Designing a nanobody against UPF0434 protein DPQ33_05315

The surface covered by this nanobody lay on UPF0434 protein DPQ33_05315 from Oceanidesulfovibrio indonesiensis. It comprised the target's amino-terminal segment, including a helix, and a loop farther along the chain in which acidic residues preceded a hydrophobic stretch.

Target sequence: MAIDKELLDILVSPKTKAPVTLTEDGEGLYCEQEKMVYPIRDDIPIMLVEEAIPFDEWQRGKRQAIKPGKV

Starting nanobody: EVQLVESGGGLVQAGDSLRLSCTASGRLLKNYVMAWFRQAPGKEREFVSVIRMRSGSADYADSVRGRFSISADSAKNTVYLQMNSLKPEDTAVYYCAVGADIRGVALTGTHLYYHWGQGTQVTVSS

Co-folded model of the target and the binder:
Amino acid sequence: MAIDKELLDILVSPKTKAPVTLTEDGEGLYCEQEKMVYPIRDDIPIMLVEEAIPFDEWQRGKRQAIKPGKV
Amino acid sequence: EVQLVESGGGLVQAGDSLRLSCTASGRLLKNYVMAWFRQAPGKEREFVSVIRMRSGSADYADSVRGRFSISADSAKNTVYLQMNSLKPEDTAVYYCAVGADIRGVALTGTHLYYHWGQGTQVTVSS
């Protein structure tokens, strides 16, 4: 299911309030100012700093934030 | 398309209770929220309460917190608003709305909701 385009236009980074744009695959919201992607999981935008993924890692296929010490 | 049917409005006296219900029908998103807004004459539509239909997590406007309670029957796509200790200031048309579930954003703006009911009148006399 697609997220409404009007909704996407109002979403901003929770950290900097900078604008975000939809990634090419439609699975994230990219903040160019931060170089971070906020994931969309199960059709839910996750606008939380701790879930953001660096854009270079996103482009390499990462879809989960890296957590130290995870088993 | 999605259709919303509200019921339960009426005329009551200050201090009374009312229970509103709203049933959504049609094709809904997997993760959605249902909310109540209200509009008094000459005023803008204002947020009352919201519930995340999958998790049951709820929030309220400060003006109704402790008096109103929102609940959901997700199997029936139905939301309820229990309104206790009603005041004349609660007089309004109450609208049910459906929106997308979003984490990290307050769900209080009307622009976040894409389907609306016709409204049900609640009148509280002093």
């Amino acid at each position: 299911m697609a997220i409404d385009k009007e909704l996407l236009d109002i979403l901003v980074s929770p950290k900097t309030k900078a604008p975000v744009t939809l990634t090419e695959d439609g699975e994230g919201l990219y903040c160019e100012q931060e170089k971070m992607v906020y994931p969309i999981r199960d059709d839910i935008p996750i606008m939380l700093v701790e879930e953001a993924i660096p854009f270079d890692e996103w482009q390499r296929g990462k879809r989960q934030a890296i957590k130290p010490g995870k088993v | 398309e999605v259709q919303l049917v509200e019921s339960g409005g009426g005329l009551v006296q200050a201090g009374d209770s009312l229970r509103l219900s709203c049933t959504a029908s049609g094709r809904l998103l997997k993760n959605y929220v249902m909310a109540w807004f209200r509009q008094a004459p000459g005023k803008e539509r204002e947020f009352v309460s919201v519930i995340r239909m999958r998790s049951g997590s709820a929030d309220y406007a400060d003006s109704v917190r402790g008096r109103f309670s929102i609940s959901a029957d997700s199997a029936k796509n139905t939301v309820y608003l229990q309104m206790n200790s009603l005041k004349p200031e609660d007089t309004a048309v109450y609208y049910c709305a459906v929106g997308a579930d979003i984490r990290g954003v307050a769900l209080t703006g009307t622009h976040l909701y894409y389907h609306w009911g016709q409204g049900t009148q609640v009148t509280v006399s002093s």

Every structure and outcome here was computed, and none came from measurement. Residues are numbered sequentially along each chain, not by an antibody scheme.

At the start, the binder's first two binding loops, CDR1 and CDR2, met target Asp42 through Lys30, Asn31 and Arg54. Its third, CDR3, ran along target Ile44 to Met47 and reached Leu7 and Ile10 in the helix. Each variant was made from, and compared with, the best design up to that point, called the current lead.

1. Changing leucine 29 to methionine in CDR1 was predicted to boost binding, and this variant became the current lead. Both side chains rested against target Met1. The more flexible methionine may have fitted the end of the target chain better, but the contacts showed no clear reason.

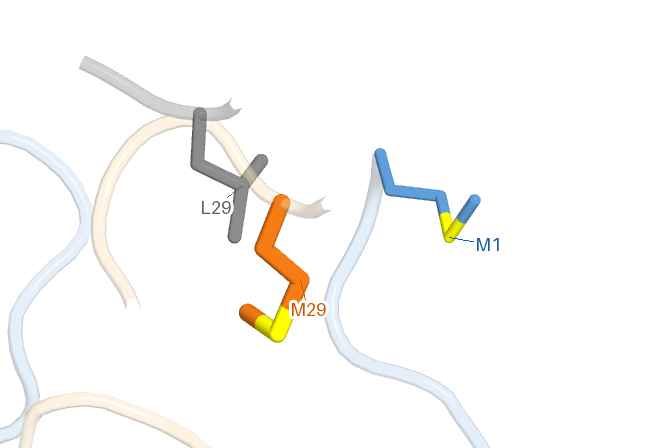
Leucine 29 to methionine beside target Met1, with the old side chain gray, the new one orange and the target blue. Here and below, any dashes link polar atoms that lie close in one sampled model; the text counts only contacts that most of the models share.

2. Aspartate 101 to glutamate and tyrosine 114 to tryptophan, both in CDR3, left predicted binding about the same, and the current lead stayed. Position 101 remained against target Ile44. Tyr114 had only grazed target Glu6, whereas the larger tryptophan lay against Leu7, without a net benefit to the pair.

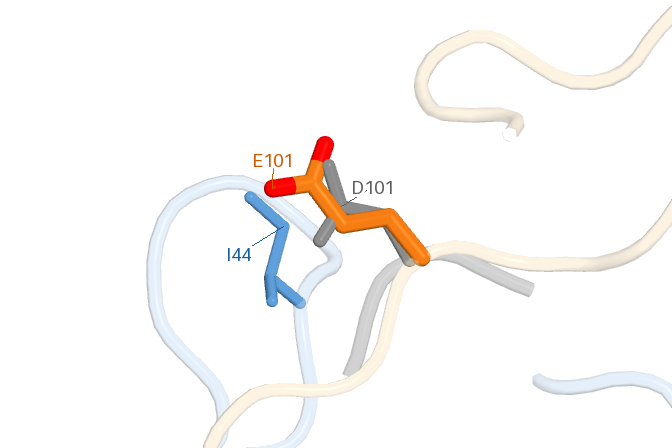
Aspartate 101 to glutamate beside target Ile44.

3. Aspartate 101 to glutamate alone made no appreciable difference to predicted binding and was not kept. Glutamate preserved the negative charge and the contact with target Ile44, so its extra length appeared to be tolerated.

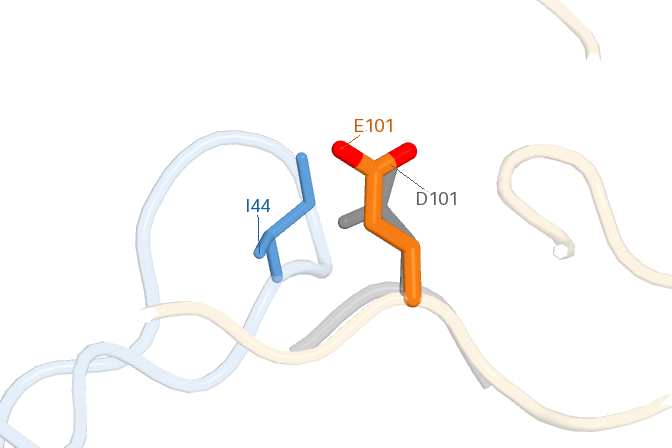
Aspartate 101 to glutamate, with target Ile44.

4. With histidine 111 changed to tryptophan in CDR3, the nanobody was predicted to bind more weakly, and the change was dropped. Tryptophan settled against target Ile10, which histidine only brushed in the current lead. However, binder Ile102, by now touching target Leu11, exchanged that contact for Pro45. The closer local fit may have cost the loop its seating elsewhere.

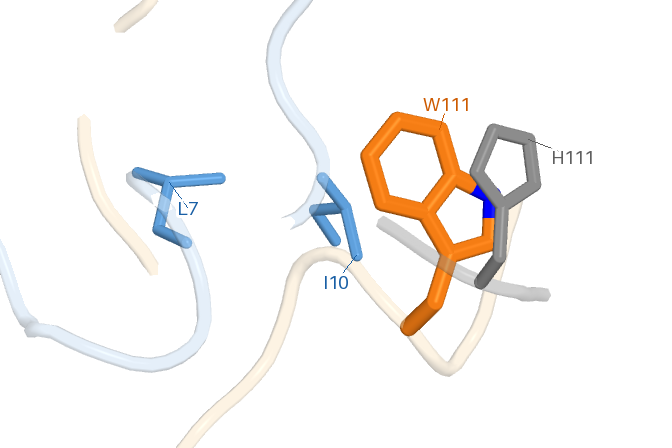
Histidine 111 to tryptophan near target Leu7 and Ile10.

5. Arginine 103 to tyrosine in CDR3 was predicted to diminish binding and was set aside. Either residue lay against target Ile46 and formed backbone hydrogen bonds with the backbone of Pro45 and Met47. Such bonds can survive a change of side chain, and the unchanged contacts did not explain the loss. Arginine's charge or flexibility may have mattered.

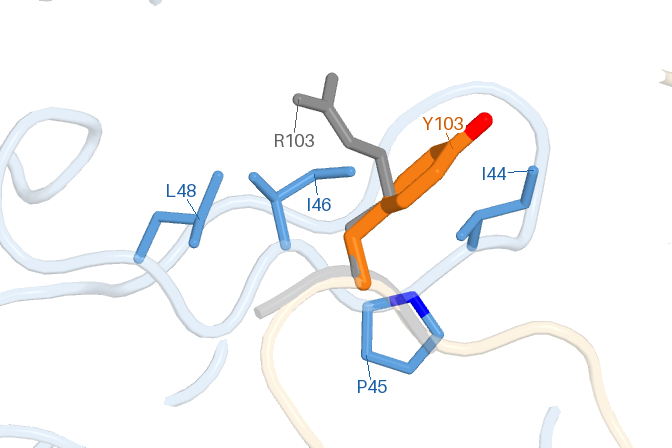
Arginine 103 to tyrosine among target Ile44, Pro45, Ile46 and Leu48.

6. Glycine 104 to asparagine in CDR3 was predicted to diminish binding greatly and was discarded. Glycine had lightly touched target Met47 and Leu48, and the variant could not be placed reliably on the target. Glycine takes little room and permits unusual backbone angles, either of which may have been needed beside the hydrogen-bonded backbone of binder Arg103.

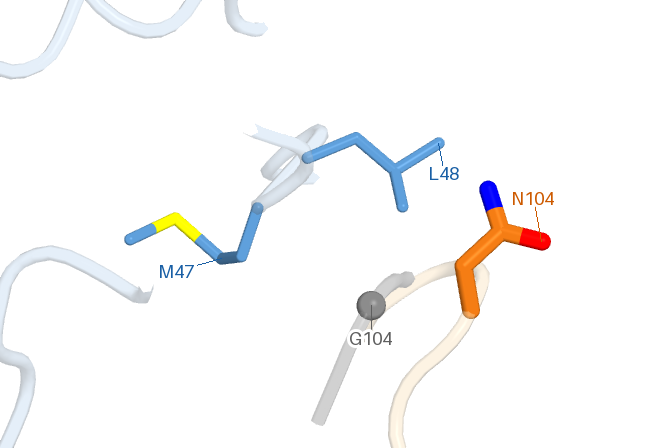
Glycine 104 to asparagine beside target Met47 and Leu48.

7. Changing aspartate 101 to isoleucine gave a variant predicted to bind more weakly, so the current lead stood. Contact with target Ile44 persisted, but other binder residues shifted: Lys30 reached target Asp43, Ile102 traded Leu11 for Pro45 and Met47, and Val105 lost Met47. Since glutamate had been tolerated, an acidic side chain may have helped position the loop despite its hydrophobic partner.

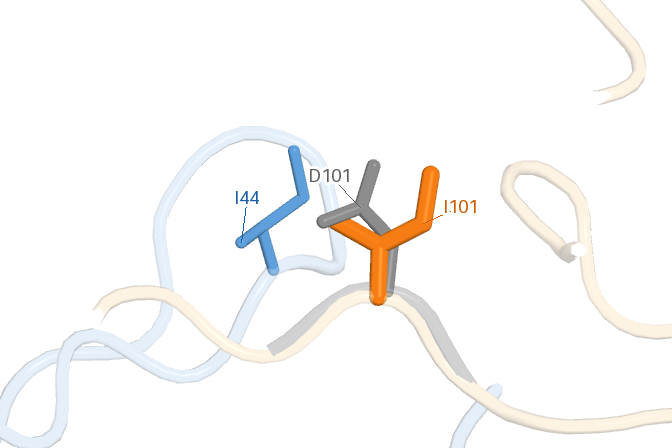
Aspartate 101 to isoleucine beside target Ile44.

8. Arginine 52 to tyrosine, alanine 58 to threonine, aspartate 101 to glutamate and tyrosine 114 to tryptophan were together predicted to boost binding, and all entered the current lead. Glu101 stayed against target Ile44, and Trp114 covered Glu6 and Leu7 on the helix. Positions 52 and 58, in CDR2, made no lasting target contact before or after. Because the CDR3 pair had been neutral in variant 2, the CDR2 changes probably helped indirectly, alone or in concert with that pair.

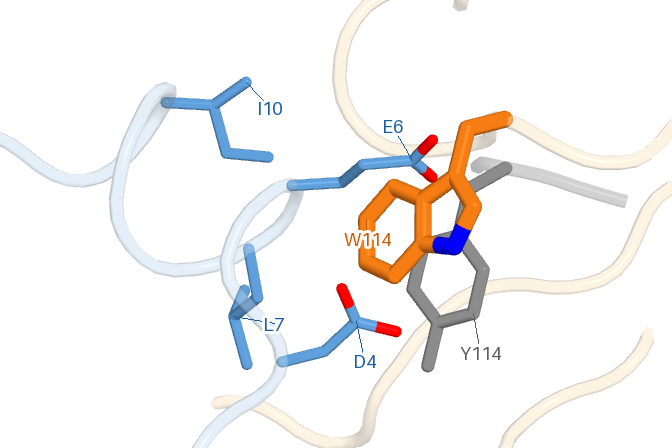
Tyrosine 114 to tryptophan near target Asp4, Glu6, Leu7 and Ile10.

9. A variant combining isoleucine 102 to valine with arginine 103 to phenylalanine was predicted to bind much more weakly and was dropped. The shorter Val102 kept target Leu7 but touched Pro45 in place of Leu11. Phe103 retained the backbone hydrogen bonds and target Ile46, while exchanging Leu48 for Ile44. Either shift could have contributed.

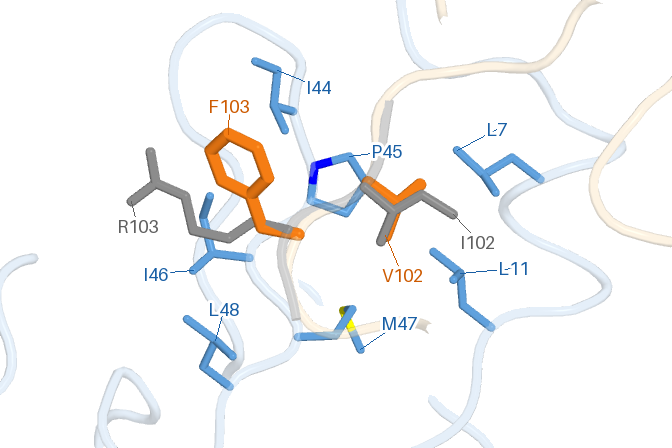
Isoleucine 102 to valine and arginine 103 to phenylalanine, with target Leu7, Leu11 and Ile44 through Leu48.

10. Histidine 111 to leucine was predicted to diminish binding and was not retained. Leucine, like histidine, only skimmed target Ile10. Binder Ala100 lost target Leu7, and Ile102 again moved from Leu11 to Pro45. With two different replacements giving this shift, histidine appeared to help hold CDR3 in place.

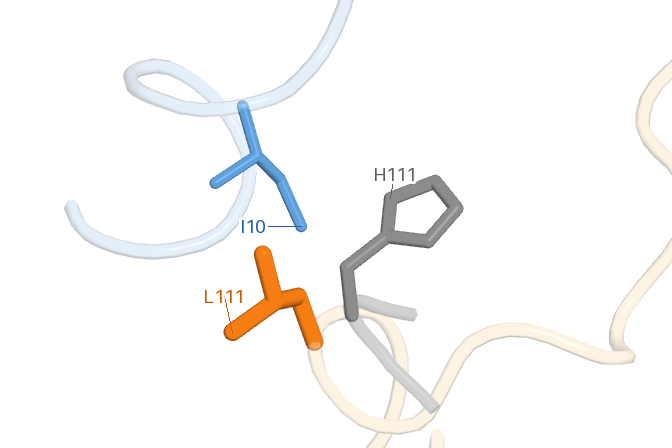
Histidine 111 to leucine beside target Ile10.

11. Lysine 30 to asparagine, glutamate 101 to tyrosine, isoleucine 102 to phenylalanine and glycine 104 to leucine were jointly predicted to diminish binding sharply, and none was kept. No dependable bound arrangement emerged. In the current lead, Lys30 formed a salt bridge with target Asp42, Glu101 met Ile44, and Ile102 fitted against Leu7 and Leu11. Variant 6 made the loss of glycine a plausible cause, though it was not isolated here.

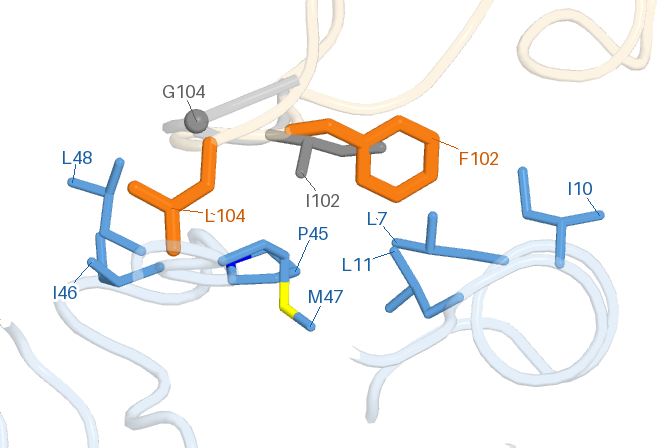
Isoleucine 102 to phenylalanine and glycine 104 to leucine, laid onto the earlier design's pose near target Leu7, Ile10, Leu11 and Pro45 through Leu48.

12. With lysine 30 changed to tyrosine, arginine 54 to asparagine, alanine 100 to tyrosine and arginine 103 to leucine, the nanobody was predicted to bind far more weakly, leaving the current lead in place. Its position on the target became uncertain. The changes removed the charges paired with target Asp42, added bulk where alanine met Leu7, and shortened the side chain lying along Ile46 and Leu48. Their separate costs could not be told apart.

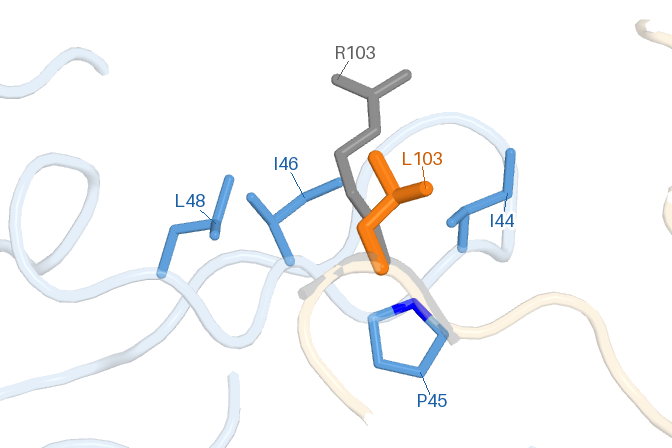
Arginine 103 to leucine among target Ile44, Pro45, Ile46 and Leu48.

13. Asparagine 31 to tyrosine, isoleucine 102 to glycine, glycine 104 to leucine and tryptophan 114 to valine were predicted to diminish binding severely and were discarded. The variant had no convincing placement. Asn31 had hydrogen-bonded to the backbone of target Asp42 and touched Ile44, while Ile102 and Trp114 had covered the helix. Shrinking those two probably removed useful hydrophobic surface, although replacing Gly104 might have sufficed.

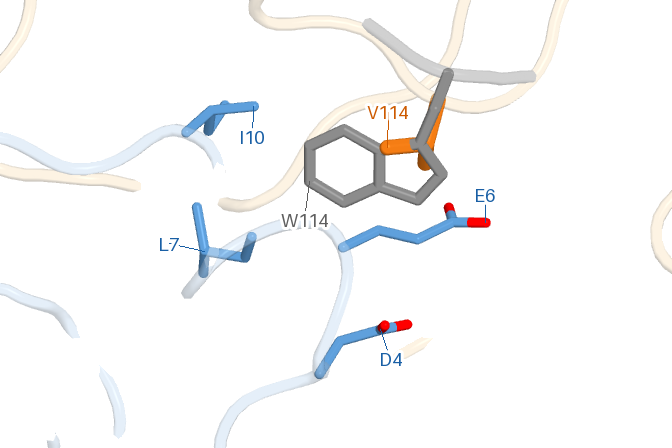
Tryptophan 114 to valine, laid onto the earlier design's pose near target Asp4, Glu6, Leu7 and Ile10.

14. Isoleucine 102 to leucine yielded a variant predicted to bind more weakly, and isoleucine stayed. Leucine kept target Leu7 and Leu11 and added Pro45, so lost contacts could not explain the result. The two side chains are equal in size but branch differently, suggesting that this site was sensitive to shape.

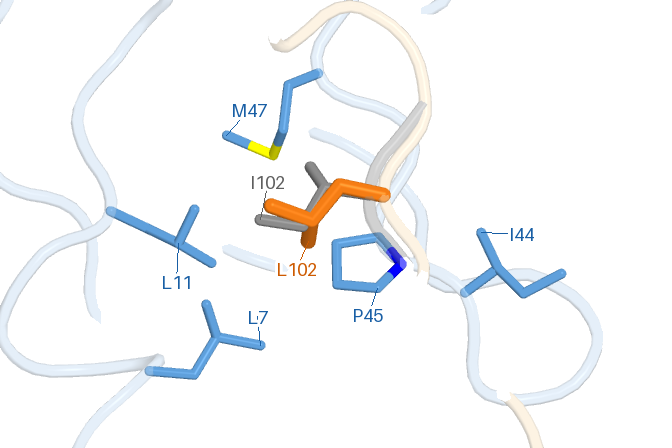
Isoleucine 102 to leucine among target Leu7, Leu11, Ile44, Pro45 and Met47.

15. After changes of arginine 54 to tyrosine in CDR2 and threonine 110 to aspartate in CDR3, the nanobody was predicted to bind more tightly and became the current lead. The salt bridge from position 54 to target Asp42 disappeared, and neither new residue touched the target consistently. Binder Met29, however, now nestled against target Ile3, Asp4 and Leu7. That adjustment may have outweighed the lost bridge, but neither change could be credited alone.

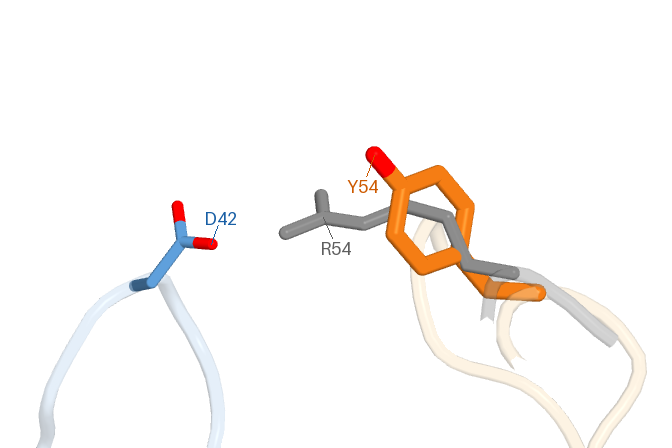
Arginine 54 to tyrosine near target Asp42.

16. Methionine 29 to tyrosine with tryptophan 114 to lysine was predicted to diminish binding, and neither was carried forward. Both new residues engaged target Asp4, tyrosine through a hydrogen bond and lysine through a salt bridge, but they gave up contacts with Ile3, Glu6, Leu7 and Ile10. Elsewhere, binder Ala100 lost target Leu7, Arg103 lost Leu48, Ile102 traded Met47 for Pro45, and His111 settled against Ile10. Polar bonds, which compete with water, probably failed to repay the lost hydrophobic burial.

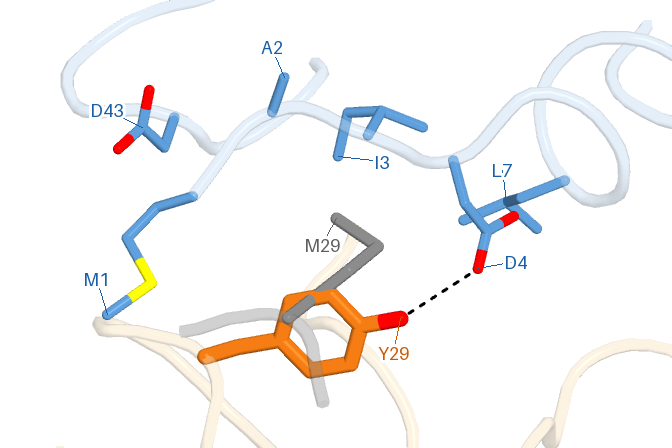
Methionine 29 to tyrosine near target Met1 through Asp4, Leu7 and Asp43.

17. Arginine 103 to tryptophan and glycine 104 to leucine produced a variant predicted to bind far more weakly, which was dropped. The original residues had followed target Pro45 to Leu48, whereas the variant found no reliable position. Added bulk may have disrupted the backbone pairing, consistent with every other variant that replaced Gly104.

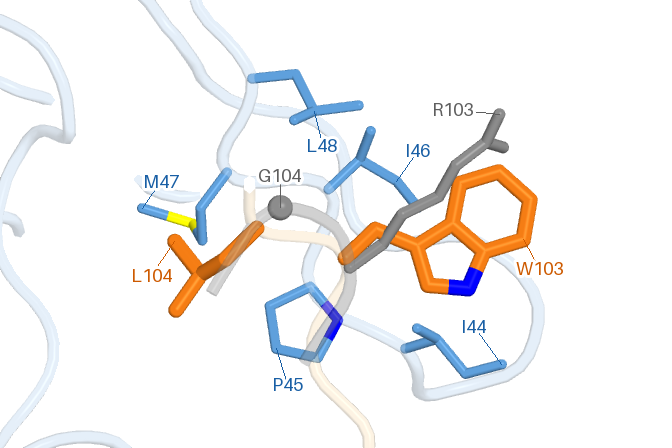
Arginine 103 to tryptophan and glycine 104 to leucine beside target Ile44 through Leu48.

The best design overall was variant 15: EVQLVESGGGLVQAGDSLRLSCTASGRLMKNYVMAWFRQAPGKEREFVSVIYMYSGSTDYADSVRGRFSISADSAKNTVYLQMNSLKPEDTAVYYCAVGAEIRGVALTGDHLYWHWGQGTQVTVSS

It carried Met29, Tyr52, Tyr54, Thr58, Glu101, Asp110 and Trp114 in place of the starting residues. It was predicted to bind much more tightly than the starting nanobody, with moderate confidence in the modelled interface.

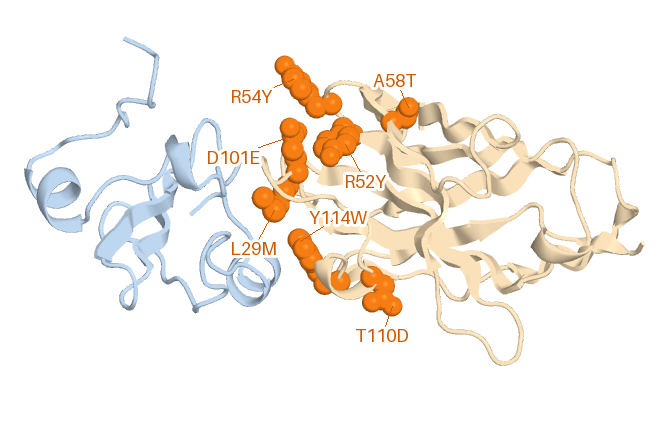
The final complex, with the target pale blue, the binder pale orange and the side chains that differ from the start as orange spheres.

Against this target, the predictions favored a CDR3 that paired its backbone with target Pro45 and Met47, using arginine at 103 and glycine at 104. They favored isoleucine at 102 against target Leu7, Leu11 and Met47, with further hydrophobic cover of the amino-terminal segment from binder Met29, Ala100, Leu112 and Trp114. An acidic residue at 101 and histidine at 111 were preferred to the hydrophobic alternatives tried. Binder Lys30 and Asn31 supplied polar partners for target Asp42, though neither was tested alone, and the best design managed without the salt bridge from position 54. The predictions disfavored replacing Gly104, putting aromatic rings at 103, reshaping Ile102, and trading hydrophobic cover of the helix for polar bonds to target Asp4.